Scientist: The target is a bacterial ferredoxin: MTTLTIQPSGTVFEAEAGSSLLAAIIAAGEKLVSKCGGEASCGACHVFVTEGRKGISRMTPAENAKLDTIIGVSSKSRLACQVKLGTEPVTVELLGALSGF

The starting design is an 84-residue minibinder: QLNPRDFAVVRERIGGQDFYIFLRRRSGNITMAAVPASEKDAFYRRLGLSPHLPGIEAFSPEDQREARRMIRIARRQARRRLRQ

The predicted pose of the binder on its target:
Amino acid sequence: MTTLTIQPSGTVFEAEAGSSLLAAIIAAGEKLVSKCGGEASCGACHVFVTEGRKGISRMTPAENAKLDTIIGVSSKSRLACQVKLGTEPVTVELLGALSGF
Amino acid sequence: QLNPRDFAVVRERIGGQDFYIFLRRRSGNITMAAVPASEKDAFYRRLGLSPHLPGIEAFSPEDQREARRMIRIARRQARRRLRQ
């Protein structure tokens, strides 16, 4: 189990280690959409991981390439459908209509 | 409700094309968008911003360092888009 904190709502959710960050965000009752079914092709699940980046799965070259196609990226950008939670607490920030920009 | 004081823009020539790299200070972070010069006016209108934004020299030294990192990423993004 690990603690997932979701901003800006402030929601705190207990998630299983090894689970998808996208699935955990949805299970916590937040609205986050993946039009591509988790293939990381649309960027709709783009979030910032603001705390706990060392405890989640590493970014693959494929995820990095998909992030190169969207606006509003930062050093904290991940595609939630590509992230697996570990055992460490994680904080994410959900983004608006302009993605991270 | 975008604050123009949080923005900077850098003009870069990438792969023979002019790009405007928009940088925004947001929540202790620097975000960016690489926009072809042909699309820059539409992007300013979408943001509700004047086309007279400063360069990154208006940012703090710490934010300038992060902005330069983000510019390198933006150049890579632009190059990949030109290859498609």

Where do they meet?

Colleague: The binder's third strand pairs with the target's loop at G72 and V73. Binder residues F7, F22, F43 and L47 gather around the target's terminal F101, while the second helix reaches target D68. All structures and binding effects here are computed, not measured.

Scientist: Binder I30, on the third strand, grazes target V73 and S74. Would I30K be a gain or a loss for binding?

Colleague: A predicted loss. The candidate has no reliable placement on the target, so contacts cannot explain it. Lysine may support the strand less well than branched isoleucine.

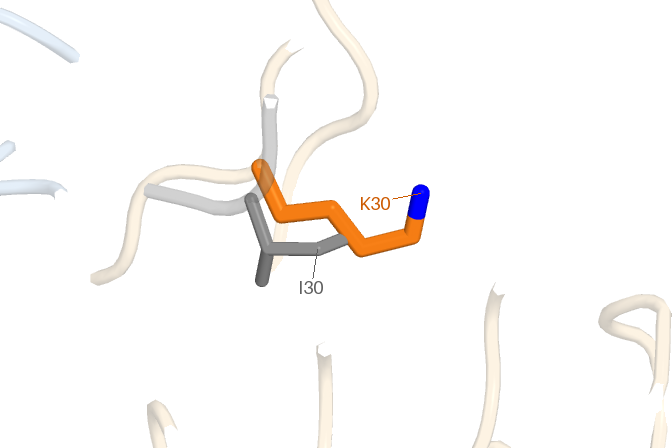
Binder I30K, with the old side chain gray and the new orange; target residues, blue in other close-ups, are too distant to appear. Here and below, any dashes link polar atoms that lie close in one sampled model; the text follows the consensus of the predictions, so the two can differ.

Scientist: Binder L23, on the second strand, lightly brushes target F101. What is your verdict on L23I: help, hindrance or neither?

Colleague: Neither, as modelled, so leucine stays. Isoleucine makes the same marginal contact. Binder M32 loses its hold on target V73, at no apparent cost.

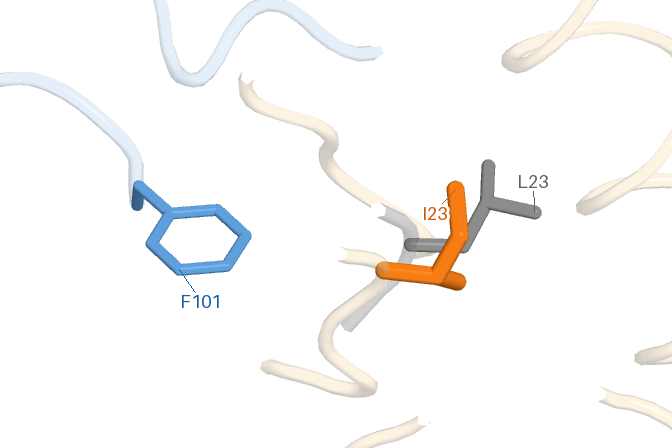
Binder L23I with target F101.

Scientist: Binder A34, on the third strand, has no lasting target contact. True or false: A34L weakens binding.

Colleague: False; predicted binding barely shifts, and alanine stays. Leucine finds no partner either, so its extra hydrophobic surface probably goes unused.

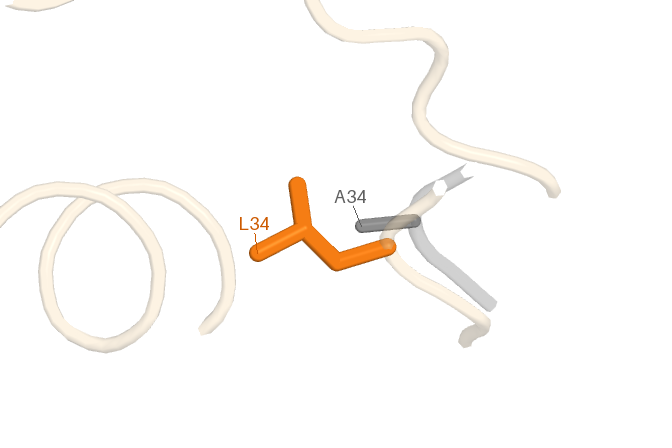
Binder A34L, with no target residue near enough to show.

Scientist: Binder E66, in the second helix, just reaches target S75. Does E66D bring stronger binding?

Colleague: No, computed binding matches the working design, which keeps E66. Aspartate preserves the charge but loses that faint contact, suggesting it contributes little here.

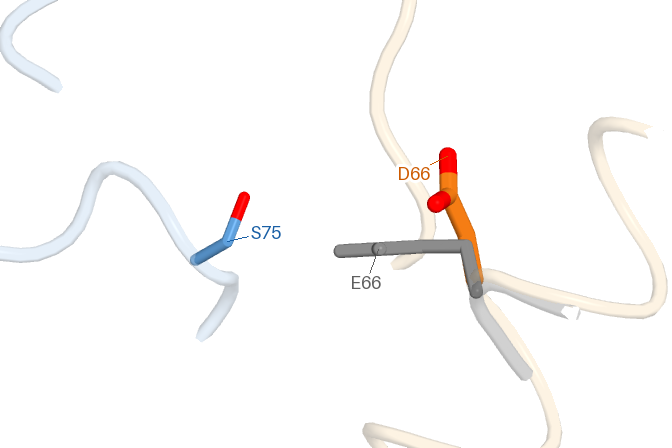
Binder E66D with target S75.

Scientist: Binder S50 sits in a loop without a steady target partner. Does S50N push affinity up or down?

Colleague: Neither direction, in the prediction. Asparagine also makes no steady contact, which probably explains the indifference. Serine stays.

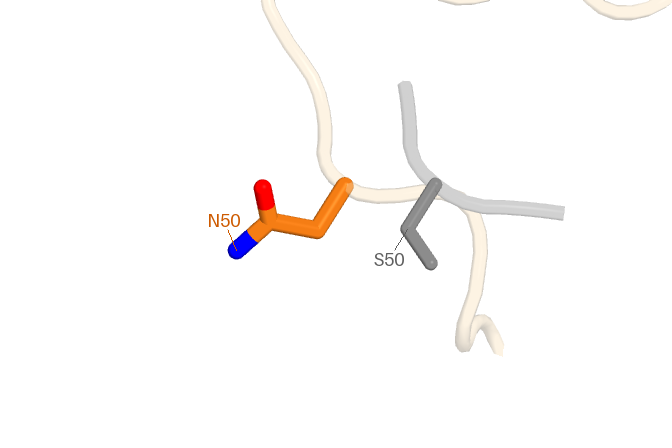
Binder S50N, with no target residue in range.

Scientist: Binder N29, on the third strand, rests against target K76. I claim N29I binds better than the working design. Agree or disagree?

Colleague: Agree, it is predicted to bind better, and I29 is carried forward. Isoleucine keeps target K76 and adds F48. A hydrophobic side chain plausibly suits that aromatic ring and the lysine's hydrocarbon stem, outweighing the hydrogen bonds binder R26 loses to the target backbone at S99 and F101.

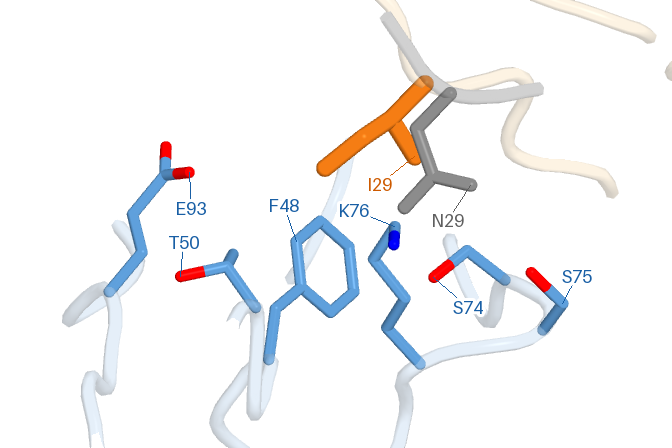
Binder N29I among target residues including F48, K76 and E93.

Scientist: Binder M32 pairs its backbone with target G72 and V73. In the second helix, R69 grazes target S75 and Q77 hydrogen-bonds to target D68. Would M32Y, R69G and Q77E together be a gain or a loss?

Colleague: A large predicted loss, and none is kept. No dependable bound arrangement emerges. Tyrosine might disturb the strand pairing, glycine might loosen the helix, and glutamate might repel target D68, but their effects cannot be separated.

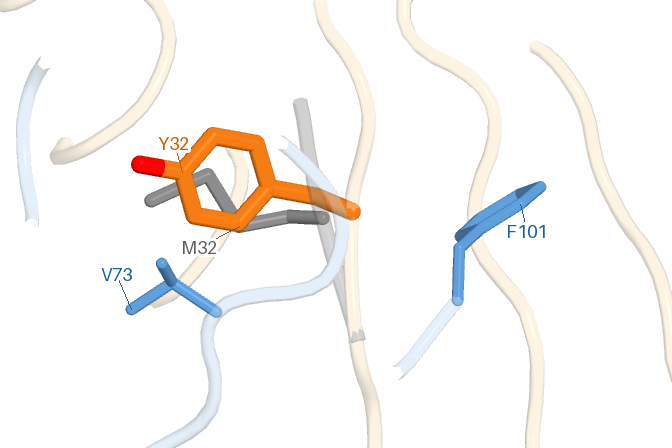
Binder M32Y with target V73 and F101.

Scientist: Binder T31, on the third strand, touches target F48, G72, G100 and F101, and hydrogen-bonds to G100's backbone. Is T31Y a help, a hindrance or neither?

Colleague: A hindrance to predicted binding. Tyrosine retains those contacts and adds target S74, while binder R24 shifts its hydrogen bond from target F101 to G100. The contacts offer no clear explanation, though the rigid ring may crowd the target's tail.

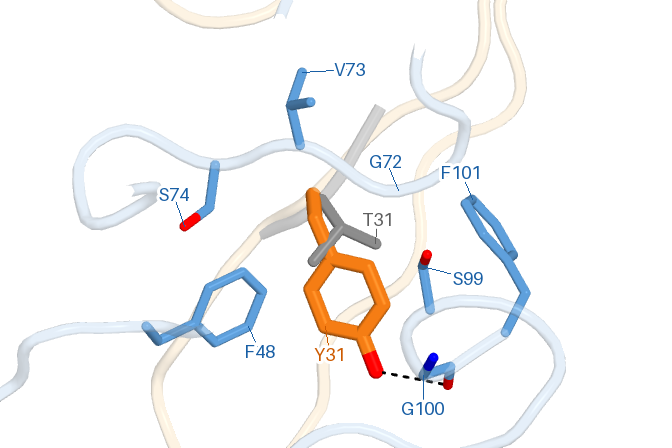
Binder T31Y with target residues including F48, G72, S74, G100 and F101.

Scientist: Binder M70, in the second helix, lies against target S74. True or false: M70Q makes a weaker binder.

Colleague: True, it is expected to be weaker, so methionine stays. Glutamine only skims target V73, S74 and S75. Its polar amide probably settles against this loop less well than methionine's nonpolar chain.

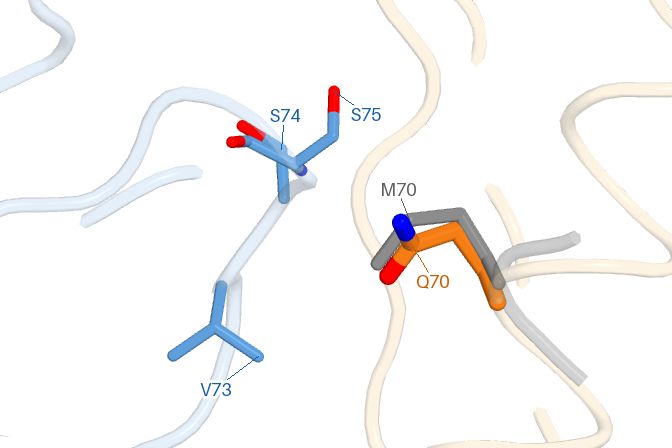
Binder M70Q with target V73, S74 and S75.

Scientist: Back to binder T31, lying between target F48, G72 and the tail, and bonded to G100. Does T31Q strengthen binding?

Colleague: Yes, stronger binding is predicted, and Q31 joins the working design. Glutamine trades that bond for hydrogen bonds to the target backbone at G72 and S99, while still touching F48 and F101. Its flexible side chain seems able to bridge loop and tail without tyrosine's bulk.

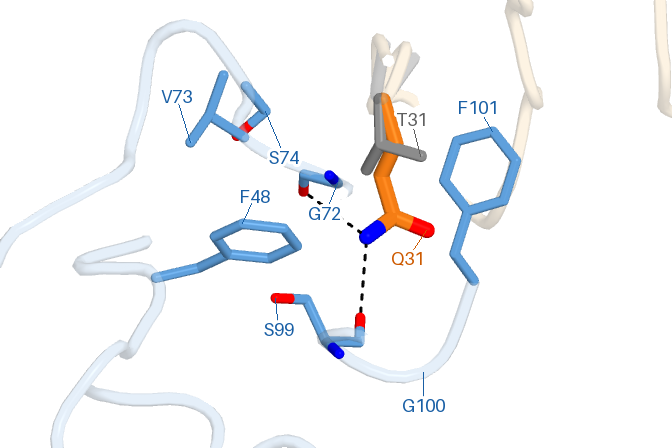
Binder T31Q with target residues including F48, G72, S99 and F101.

Scientist: Binder I29 touches target F48 and K76, binder Q31 bonds to target G72 and S99, and binder R46, in the first helix, meets target L98. Do I29N, Q31T and R46E together push affinity up or down?

Colleague: Far down, by prediction, so the working design stands. N29 loses target F48, and T31 returns to bonding with target G100, while E46 still touches target L98. Undoing both earlier gains probably explains much of the drop; the charge reversal's share is unclear.

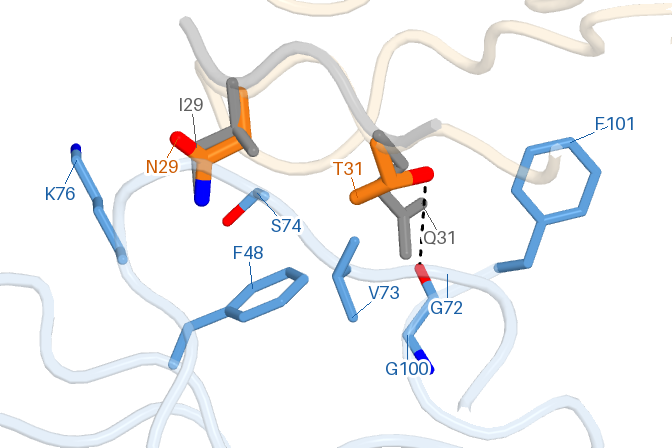
Binder Q31T and I29N with target residues including F48, G72, K76 and G100.

Scientist: Binder Q31 still bridges target G72 and S99, its strand neighbour A33 touches target F101, and binder Q77 bonds to target D68. Suppose I claim Q31A, A33S and Q77Y together bind better. Do you agree?

Colleague: I agree, modelled binding improves, and all three are carried forward. A31 gives up the bridging bonds but still touches target G72 and F101. S33 now bonds to target G72's backbone, and Y77 lies against target L67 and D68. Serine may take over part of glutamine's job, though this candidate cannot credit any single substitution.

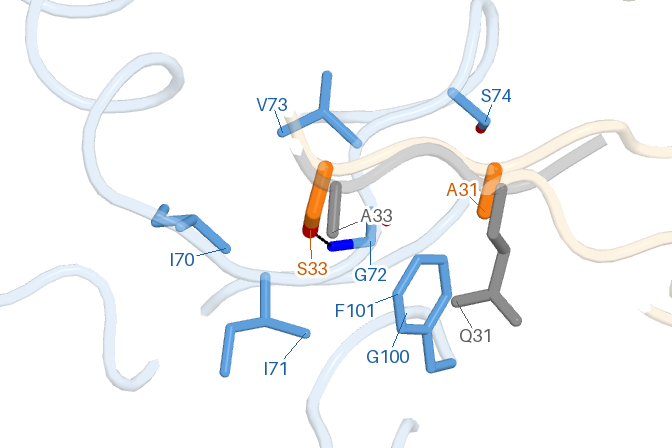
Binder Q31A and A33S with target residues including I71, G72 and F101.

Scientist: Binder F43, in the first helix, nestles against target I71 and F101. Is F43V a gain or a loss?

Colleague: A computed loss. Valine keeps neither contact, and binder S33 loses its bond to target G72. The smaller side chain probably leaves a gap in the hydrophobic cluster.

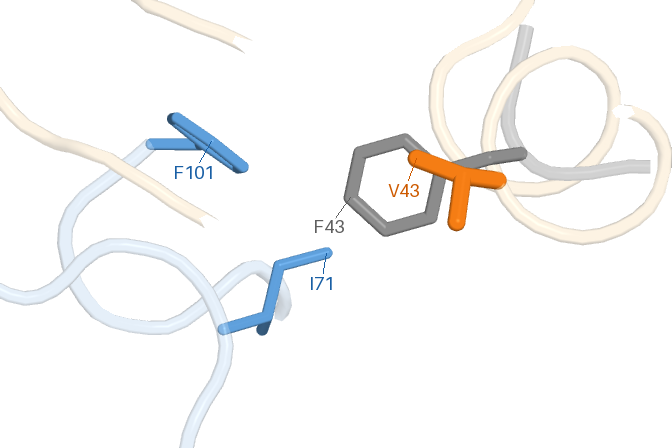
Binder F43V with target I71 and F101.

Scientist: So binder F43 keeps target I71 and F101. In the second helix, R69 brushes target S75, while R80 bonds to target N64, touches A65 and forms a salt bridge with D68. What is your verdict on F43D, R69F and R80K together?

Colleague: A predicted hindrance, so none is kept. D43 has no stable target contact, K80 only grazes target N64 and D68, and F69 remains peripheral. Losing the ring at 43 fits the valine result, but losing arginine's reach and hydrogen bonds could also matter.

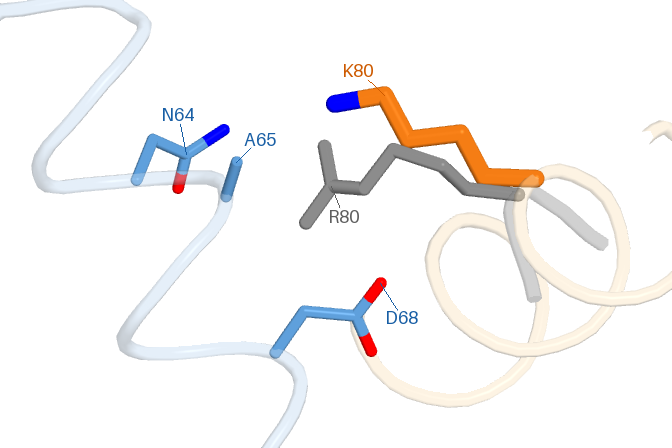
Binder R80K with target N64, A65 and D68.

Scientist: Binder R46 now leans on target I71. True or false: R46K weakens binding.

Colleague: False; expected binding hardly moves, and arginine stays. Lysine touches target I71 and L98. Both side chains offer a long hydrocarbon stem and a positive tip, which may make them interchangeable here.

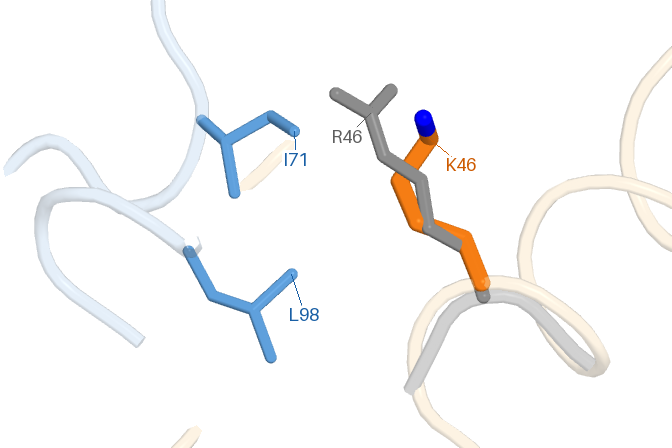
Binder R46K with target I71 and L98.

Scientist: Binder L2, in the opening loop, contacts target L98. Does L2Q give stronger binding than the working design?

Colleague: No, predicted binding is about equal, and leucine stays. Glutamine still reaches target L98, so this contact apparently does not require a hydrophobic residue.

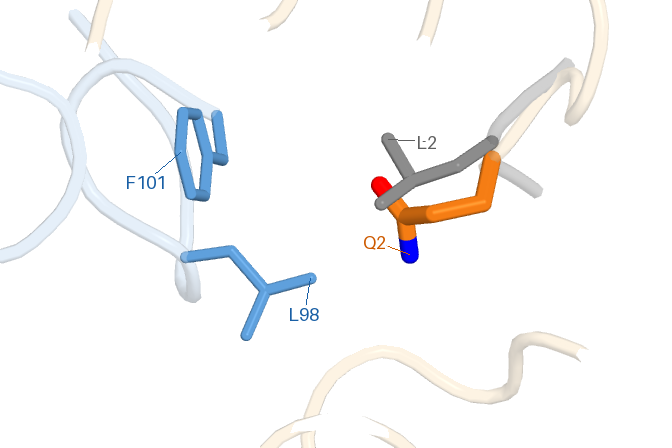
Binder L2Q with target L98 and F101.

Scientist: Binder M70 now sits against target S74 and S75. In your opinion, does M70R move affinity up or down?

Colleague: Down, as modelled. Arginine keeps only target S74, and hydrogen bonds vanish between binder E66 and target S75 and between binder R80 and target N64. As with glutamine, a polar end seems to fit this loop less well, so methionine stays.

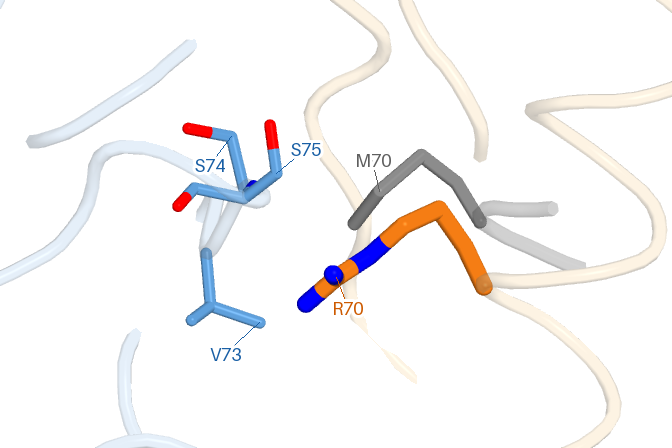
Binder M70R with target V73, S74 and S75.

Scientist: Binder Y77 rests on target L67 and D68. My claim is that Y77Q binds better. Agree or disagree?

Colleague: Disagree; the prediction is about equal, and tyrosine stays. Glutamine hydrogen-bonds to target D68, perhaps offsetting the lost links from binder R80 to target N64 and binder R81 to target D68. This reversal suggests the earlier combined gain comes mainly from Q31A, A33S or both.

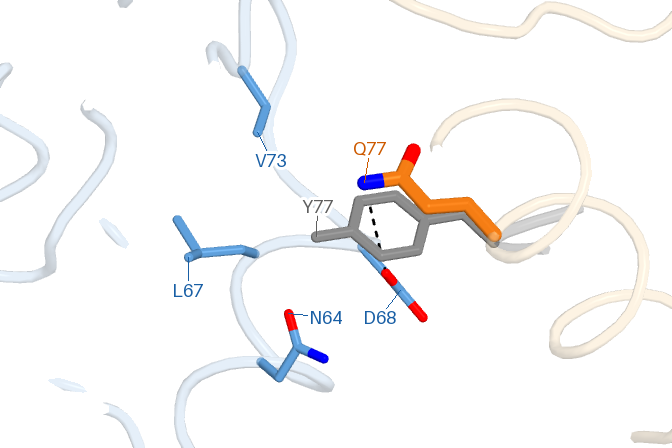
Binder Y77Q with target N64, L67, D68 and V73.

Scientist: Which design is best overall?

Colleague: The one carrying N29I, T31A, A33S and Q77Y relative to the start: QLNPRDFAVVRERIGGQDFYIFLRRRSGIIAMSAVPASEKDAFYRRLGLSPHLPGIEAFSPEDQREARRMIRIARRYARRRLRQ

It is predicted to bind far better than the starting design, and its interface is modelled with confidence.

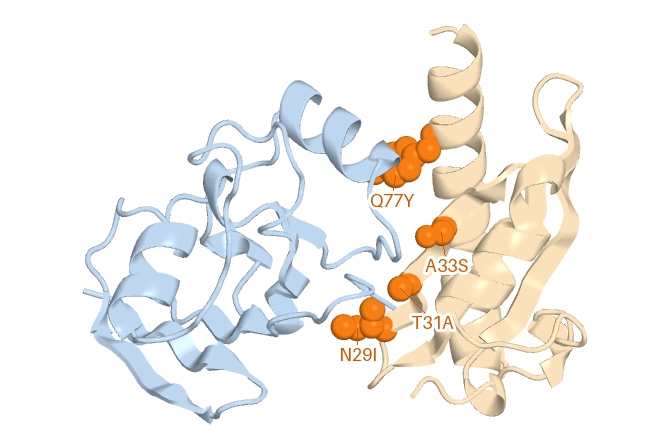
The final complex, with the target pale blue, the binder pale orange and side chains that differ from the start as orange spheres.

Scientist: What does this target want from a binder?

Colleague: The predictions favor a strand that pairs with target G72 and V73 through the backbone of binder residue 32, with hydrophobic isoleucine at 29 against target F48 and K76. They also favor a side-chain hydrogen bond to target G72's backbone, from glutamine at binder 31 or from serine at 33 alongside alanine at 31.

Around target F101, they favor a hydrophobic cradle of binder F7, F22, F43 and L47, with R24 and R26 bonding to the tail's backbone. In the binder's second helix, the preferred design keeps methionine at 70 against target S74 and arginine at 80 beside target N64 and D68. Binder position 77 accepts tyrosine or glutamine, and 46 accepts arginine or lysine.

In the binder, the predictions argue against lysine at 30, tyrosine at 31, shrinking F43 and polar replacements for M70. Acidic residues facing target D68 also deserve caution, though that evidence comes only from combined substitutions.